User: The target is a STAS-like domain-containing protein from Conexibacter.

Target sequence: MGVSTTHTTIRPADLFGPVLVGRDEAADLRRDVEQRVEAGERVVFDFSGVVALAPSFADELLAKLPPHALDGGKVAVEHLDRSSSGLVEMAISRRR

Starting antibody Fv: VH: EVQLVESGGGLVQPGGSLRLSCAASGFTNKKPSLSWVRQAPGKGLEWVATIKRKTDRKYYLDSVKGRFTISRDSSKNTLYLQMNSLRAEDTAVYYCAPSPNEPEFYWGQGTLVTVSS VL: DIQMTQSPSSLSASVGDRVTITCKASQNIYFLLAWYQQKPGKAPKTLIYLANKLETGVPSRFSGSGSGTDFTLTISSLQPEDFATYFCLQFEDRPETFGQGTKVEIK

Reply: All structures and binding effects described here are computed predictions, not measurements.

User: Numbering each chain sequentially, what does VH Asn101Glu do in CDR-H3?

Reply: It is predicted to strengthen binding, and the variant becomes the incumbent, the design on which further steps build. Asn101 hydrogen-bonds to the backbone of target Phe16 and Val19 and rests against Val19. Glutamate gives up those bonds but lies against both Val19 and Val21, while VL Leu50 loses its contact with Val19. Broader packing at this position may outweigh the losses.

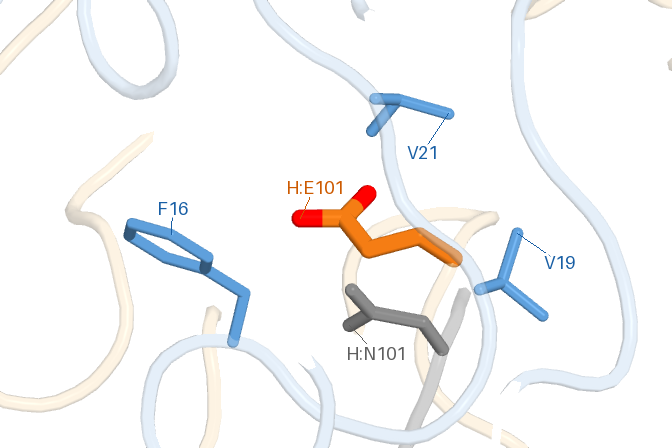
VH Asn101Glu is shown with the old side chain in gray, the new one in orange, and target Phe16, Val19 and Val21 in blue. These views use one predicted model apiece and draw its polar contacts as dashes; some don't hold up in repeat predictions, and the text doesn't count them.

User: What about VL Glu92Tyr in CDR-L3?

Reply: This replacement underperforms in silico, so Glu92 stays. The glutamate sits against target Pro55 and forms a hydrogen-bond network with Ser56, involving side chains and backbone. Tyrosine merely touches Ser56. VL Leu50 regains target Val19, but that apparently cannot make up for the lost polar pairing.

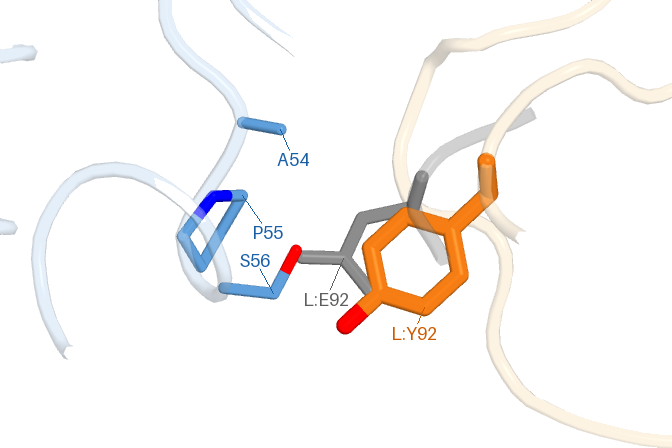
VL Glu92Tyr is shown beside target Ala54, Pro55 and Ser56.

User: How does VL Tyr30Glu fare in CDR-L1?

Reply: It is predicted to be advantageous and joins VH Glu101 in the incumbent. Both tyrosine and glutamate lie against target Pro55 and Leu87, each in a helix, so the contacts do not explain the gain.

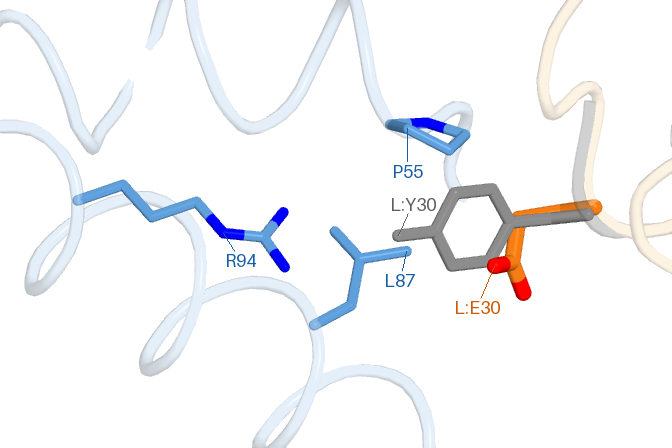
VL Tyr30Glu is shown with target Pro55, Leu87 and Arg94.

User: And next door, VL Phe31Ile?

Reply: The variant outperforms the incumbent in silico and takes its place. Either side chain contacts Ala52 in a target loop. Isoleucine remains hydrophobic but is smaller, and it may fit beside the alanine more easily than an aromatic ring does.

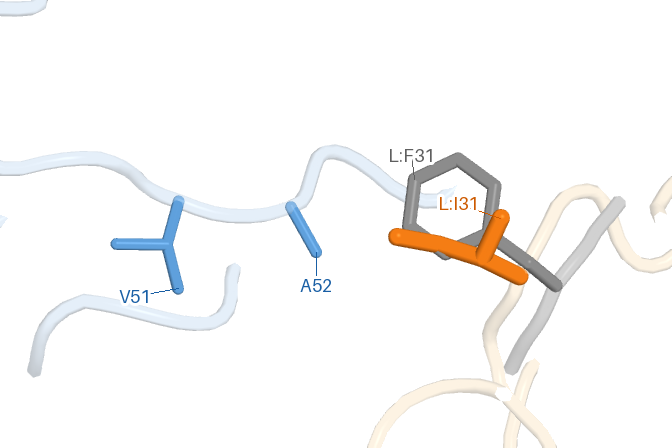
VL Phe31Ile appears next to target Val51 and Ala52.

User: What happens when VH Glu101Lys and VL Glu30Tyr come in the same step?

Reply: Together they are predicted to strengthen binding, and both are carried forward alongside VL Ile31. Lys101 keeps glutamate's packing against target Val19 and Val21 and recovers the hydrogen bonds to the Phe16 and Val19 backbone. Lysine plausibly suits this spot because its long hydrocarbon stem ends in a hydrogen-bond donor. The restored Tyr30 keeps target Pro55 and Leu87 and also reaches Ala52 and Ser83.

Elsewhere, the salt bridge to target Glu25 passes from VH Arg57 to VH Lys52. VH Arg53 loses contact with target Phe16, and VH Lys54 loses its hydrogen bond to the backbone of target Leu15. Neither replacement is tested alone on this background, so neither can take the credit.

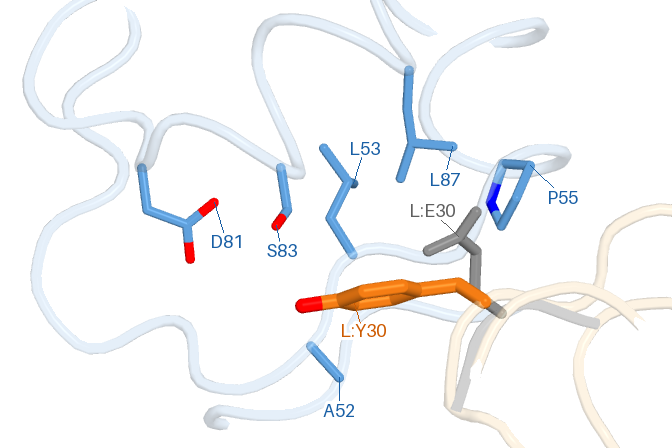
VL Glu30Tyr is shown among target Ala52, Leu53, Pro55, Asp81, Ser83 and Leu87.

User: What does VL Asp93Leu do in CDR-L3?

Reply: It is predicted to weaken binding and is dropped. Asp93 forms a salt bridge with target Arg23 and touches Ser56, whereas leucine only leans on Arg23. Losing the charge pair is the likely cost, even though VH Lys54 recovers its bond to the backbone of target Leu15.

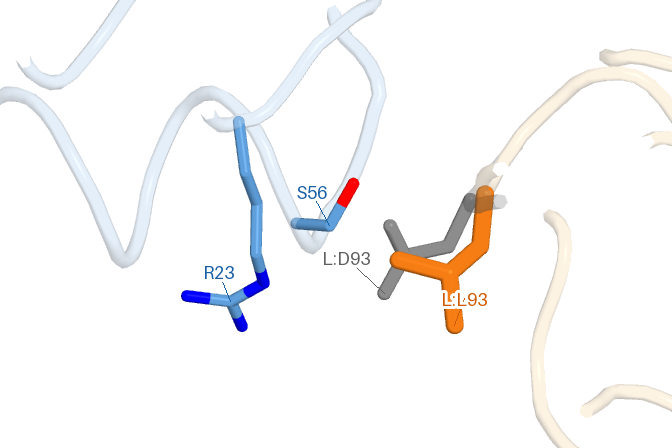
VL Asp93Leu is shown with target Arg23 and Ser56.

User: How about VL Tyr49Phe in the framework together with VL Phe91Val in CDR-L3?

Reply: The pair is predicted to be severely damaging, and the incumbent stands. Tyr49 only grazes target Val19, and Phe91 makes similarly faint contact with Val19 and Val21, yet the variant cannot be placed reliably on the target. These aromatics may support the antibody's own loops, but this step cannot assign the loss to either one.

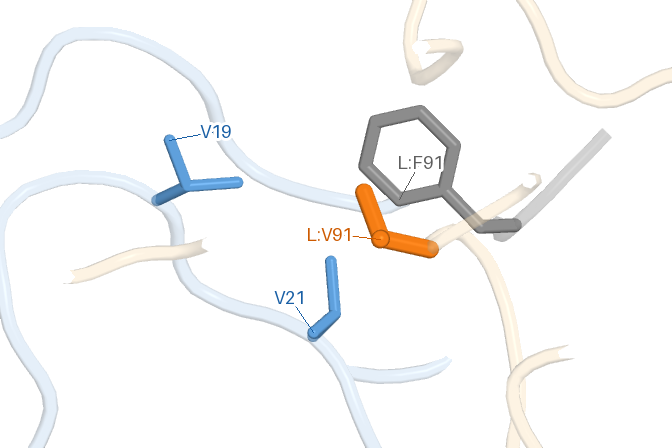
VL Phe91Val appears near target Val19 and Val21.

User: What comes of VL Ile31Tyr?

Reply: It underperforms by a wide margin in silico, so Ile31 remains. Isoleucine rests on target Ala52, while tyrosine finds no lasting partner. Neighbouring VL Tyr30 also loses its packing against target Ala52 and Ser83, though it gains a hydrogen bond to Ser83. Since phenylalanine also trails isoleucine, an aromatic ring seems too bulky here.

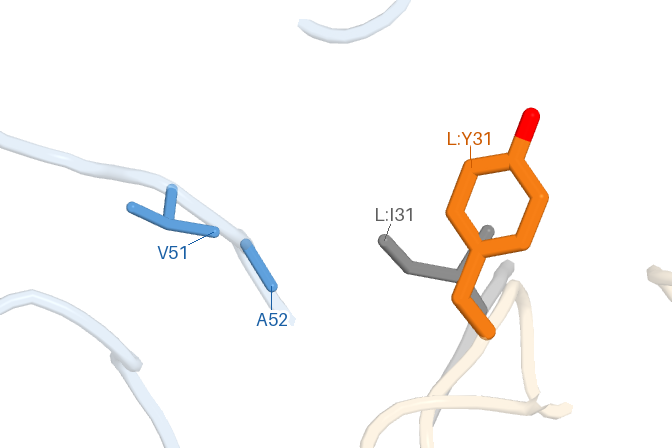
VL Ile31Tyr is shown beside target Val51 and Ala52.

User: And VL Leu50Phe in CDR-L2?

Reply: This is predicted to weaken binding greatly and is not kept. Leucine sits against target Val19, but with phenylalanine no dependable binding arrangement emerges. The larger, rigid ring may not fit the space, despite being hydrophobic too.

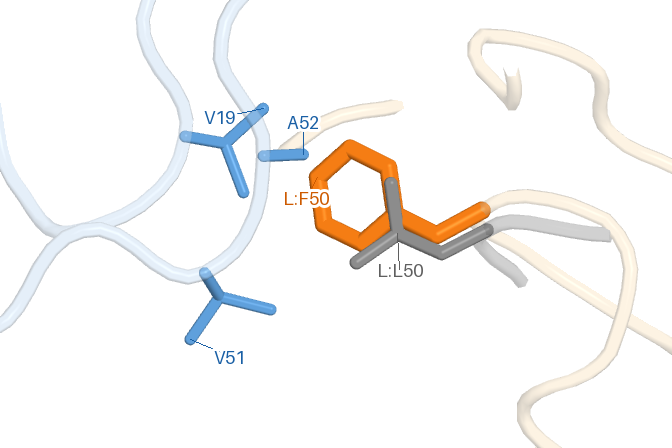
VL Leu50Phe is shown with target Val19, Val51 and Ala52, with the variant laid onto the earlier design's pose.

User: What about VH Arg57Pro in CDR-H2 combined with VL Tyr49Ser?

Reply: The combination is predicted to be damaging, leaving the incumbent unchanged. Arg57 lies against target Asp24 and forms a salt bridge with Asp28, although it is also near the positive Arg31. Proline retains only a glancing contact with Asp24. Ser49 loses tyrosine's faint touch on target Val19, and VL Tyr30 trades packing against target Ser83 for a hydrogen bond. The missing salt bridge is a plausible cause, but the two effects cannot be separated.

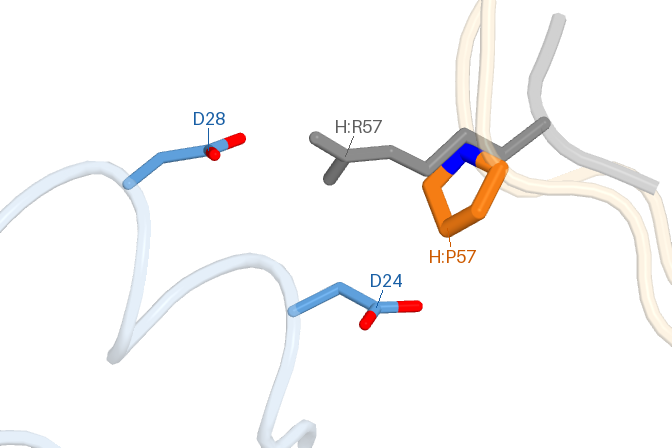
VH Arg57Pro is shown with target Asp24 and Asp28.

User: How does VL Phe91Tyr do?

Reply: It underperforms heavily in silico, and Phe91 is retained. Phenylalanine only brushes target Val19 and Val21, yet adding a hydroxyl leaves the complex without a well-defined arrangement. Those light contacts do not explain so large a loss. A tight fit within the antibody is one possibility, consistent with the step that included valine here.

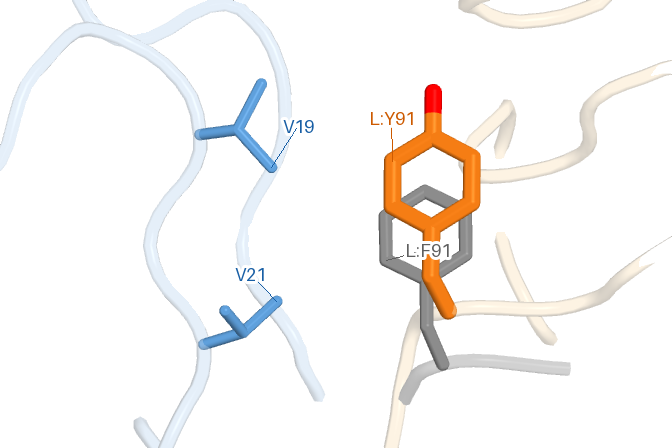
VL Phe91Tyr appears beside target Val19 and Val21.

User: What does VH Lys54Leu do in CDR-H2?

Reply: Binding is predicted to weaken, so lysine stays. Lys54 just reaches target Leu15. Leucine settles against Phe16 instead, while VH Tyr59 loses its packing against target Asp24. The new hydrophobic contact may come at the price of shifting the loop.

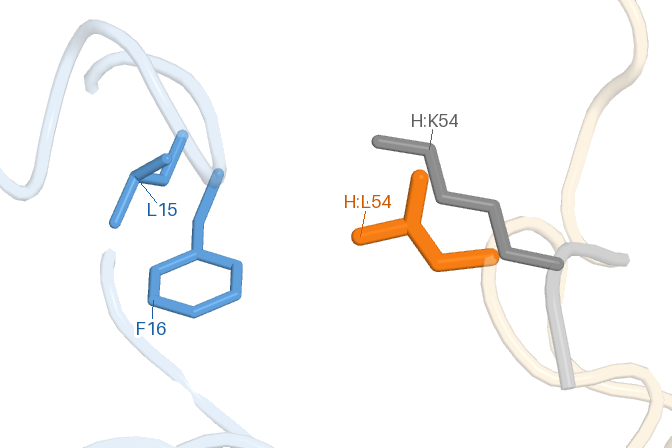
VH Lys54Leu is shown with target Leu15 and Phe16.

User: And VL Leu50Glu?

Reply: This replacement is predicted to be highly damaging and is discarded. Leucine's contact with target Val19 disappears, glutamate holds no consistent partner, and the antibody sits differently on the target. A charge probably suits this nonpolar patch poorly. Taken with the phenylalanine result, this suggests that both size and hydrophobicity matter here.

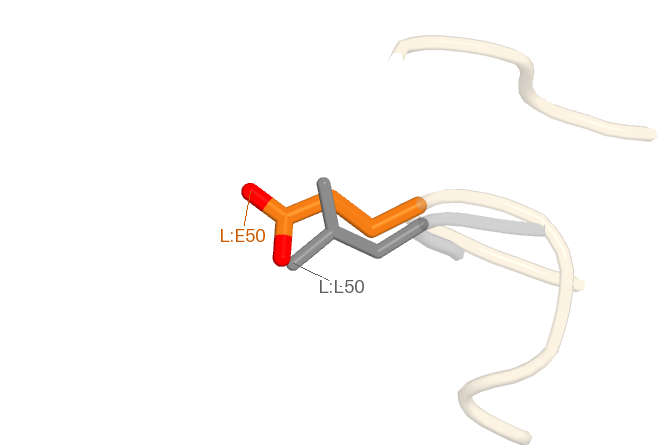
VL Leu50Glu is shown with the old binder laid onto the new pose and no target residue close enough to draw.

User: What does VL Glu92Tyr do on the present incumbent?

Reply: Here it is predicted to weaken binding sharply, and Glu92 again stays. The glutamate now lies against target Ala54, Pro55 and Ser56 while keeping its hydrogen bonds to Ser56. With tyrosine, the antibody has no reliable placement. Losses on both backgrounds suggest that the ring cannot stand in for this polar network.

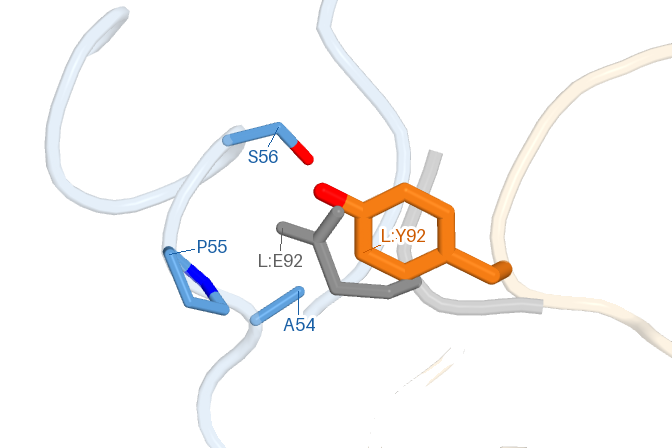
VL Glu92Tyr appears with target Ala54, Pro55 and Ser56.

User: How about VL Asn28Asp in CDR-L1?

Reply: It is predicted to be tolerated, with essentially no change, so the incumbent keeps Asn28. Both residues only skim target Pro55 and Leu87, which may be why the added charge matters little.

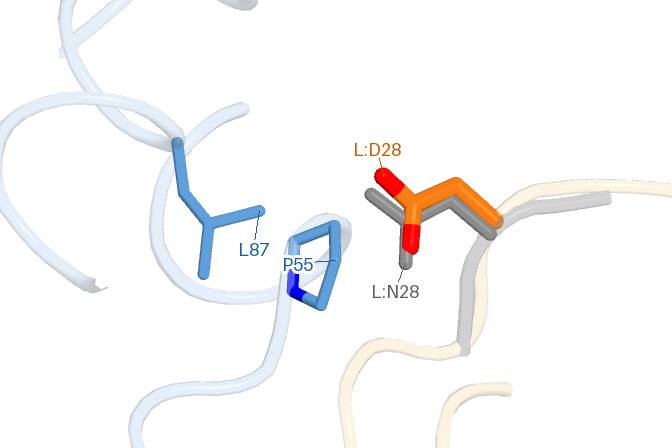
VL Asn28Asp is shown near target Pro55 and Leu87.

User: What happens with VH Arg57Tyr?

Reply: The variant underperforms in silico and is not adopted. Tyrosine preserves the contact with target Asp24 and removes the like charge near Arg31, but offers Asp28 a hydrogen bond in place of a salt bridge. As in the step with proline, the charge pair seems worth keeping.

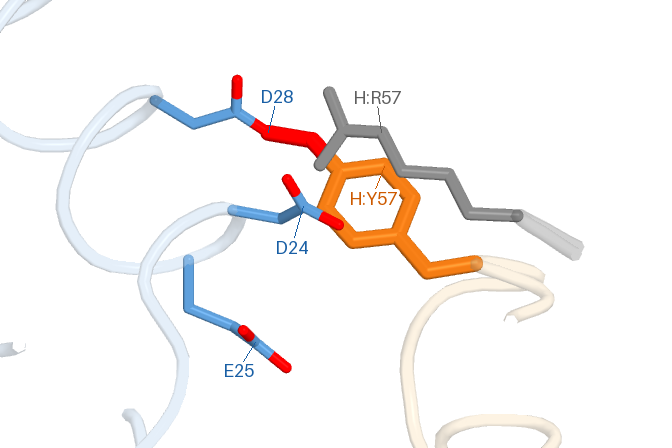
VH Arg57Tyr is shown with target Asp24, Glu25 and Asp28.

User: Which design comes out best overall?

Reply: It is the incumbent from the fifth step, which differs from the start by VH Asn101Lys and VL Phe31Ile, with VL position 30 back at tyrosine. It far outperforms the starting antibody in silico, and its interface is predicted with confidence.

Final sequence: VH: EVQLVESGGGLVQPGGSLRLSCAASGFTNKKPSLSWVRQAPGKGLEWVATIKRKTDRKYYLDSVKGRFTISRDSSKNTLYLQMNSLRAEDTAVYYCAPSPKEPEFYWGQGTLVTVSS VL: DIQMTQSPSSLSASVGDRVTITCKASQNIYILLAWYQQKPGKAPKTLIYLANKLETGVPSRFSGSGSGTDFTLTISSLQPEDFATYFCLQFEDRPETFGQGTKVEIK

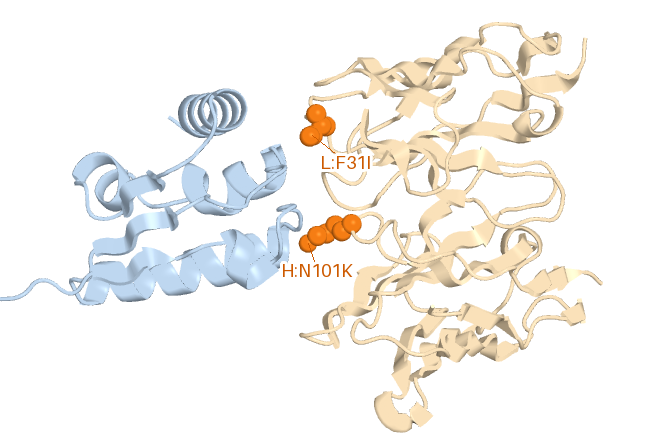
The whole final complex is shown with the target in pale blue, the binder in pale orange, and the side chains that differ from the start as orange spheres.

User: What does this target want from a binder?

Reply: The predictions favor closely fitted packing on the target's nonpolar loops, supported by specific polar partners. At VH 101, they favor a long donor such as lysine, which covers target Val19 and Val21 and bonds to the nearby backbone. Medium-sized aliphatic residues suit the neighbouring surface: VL Ile31 on target Ala52, VL Leu50 on target Val19, and the unvaried VL Leu32 on target Val21 and Ala54. VL Tyr30 spans the patch around target Pro55 and Leu87, though glutamate also does well there on an earlier background.

The favored polar partners are VL Glu92 for target Ser56, VL Asp93 for target Arg23, and VH Arg57 for target Asp28. VH Lys52 and Tyr59, both untested, also engage the target's acidic helix at Glu25 and Asp24.

The predictions argue against aromatics at VL 31, 50 and 92, a negative charge at VL 50, leucine at VH 54, and giving up the salt bridges of VL Asp93 or VH Arg57. They also favor leaving VL Phe91 in place, however little of the target it touches.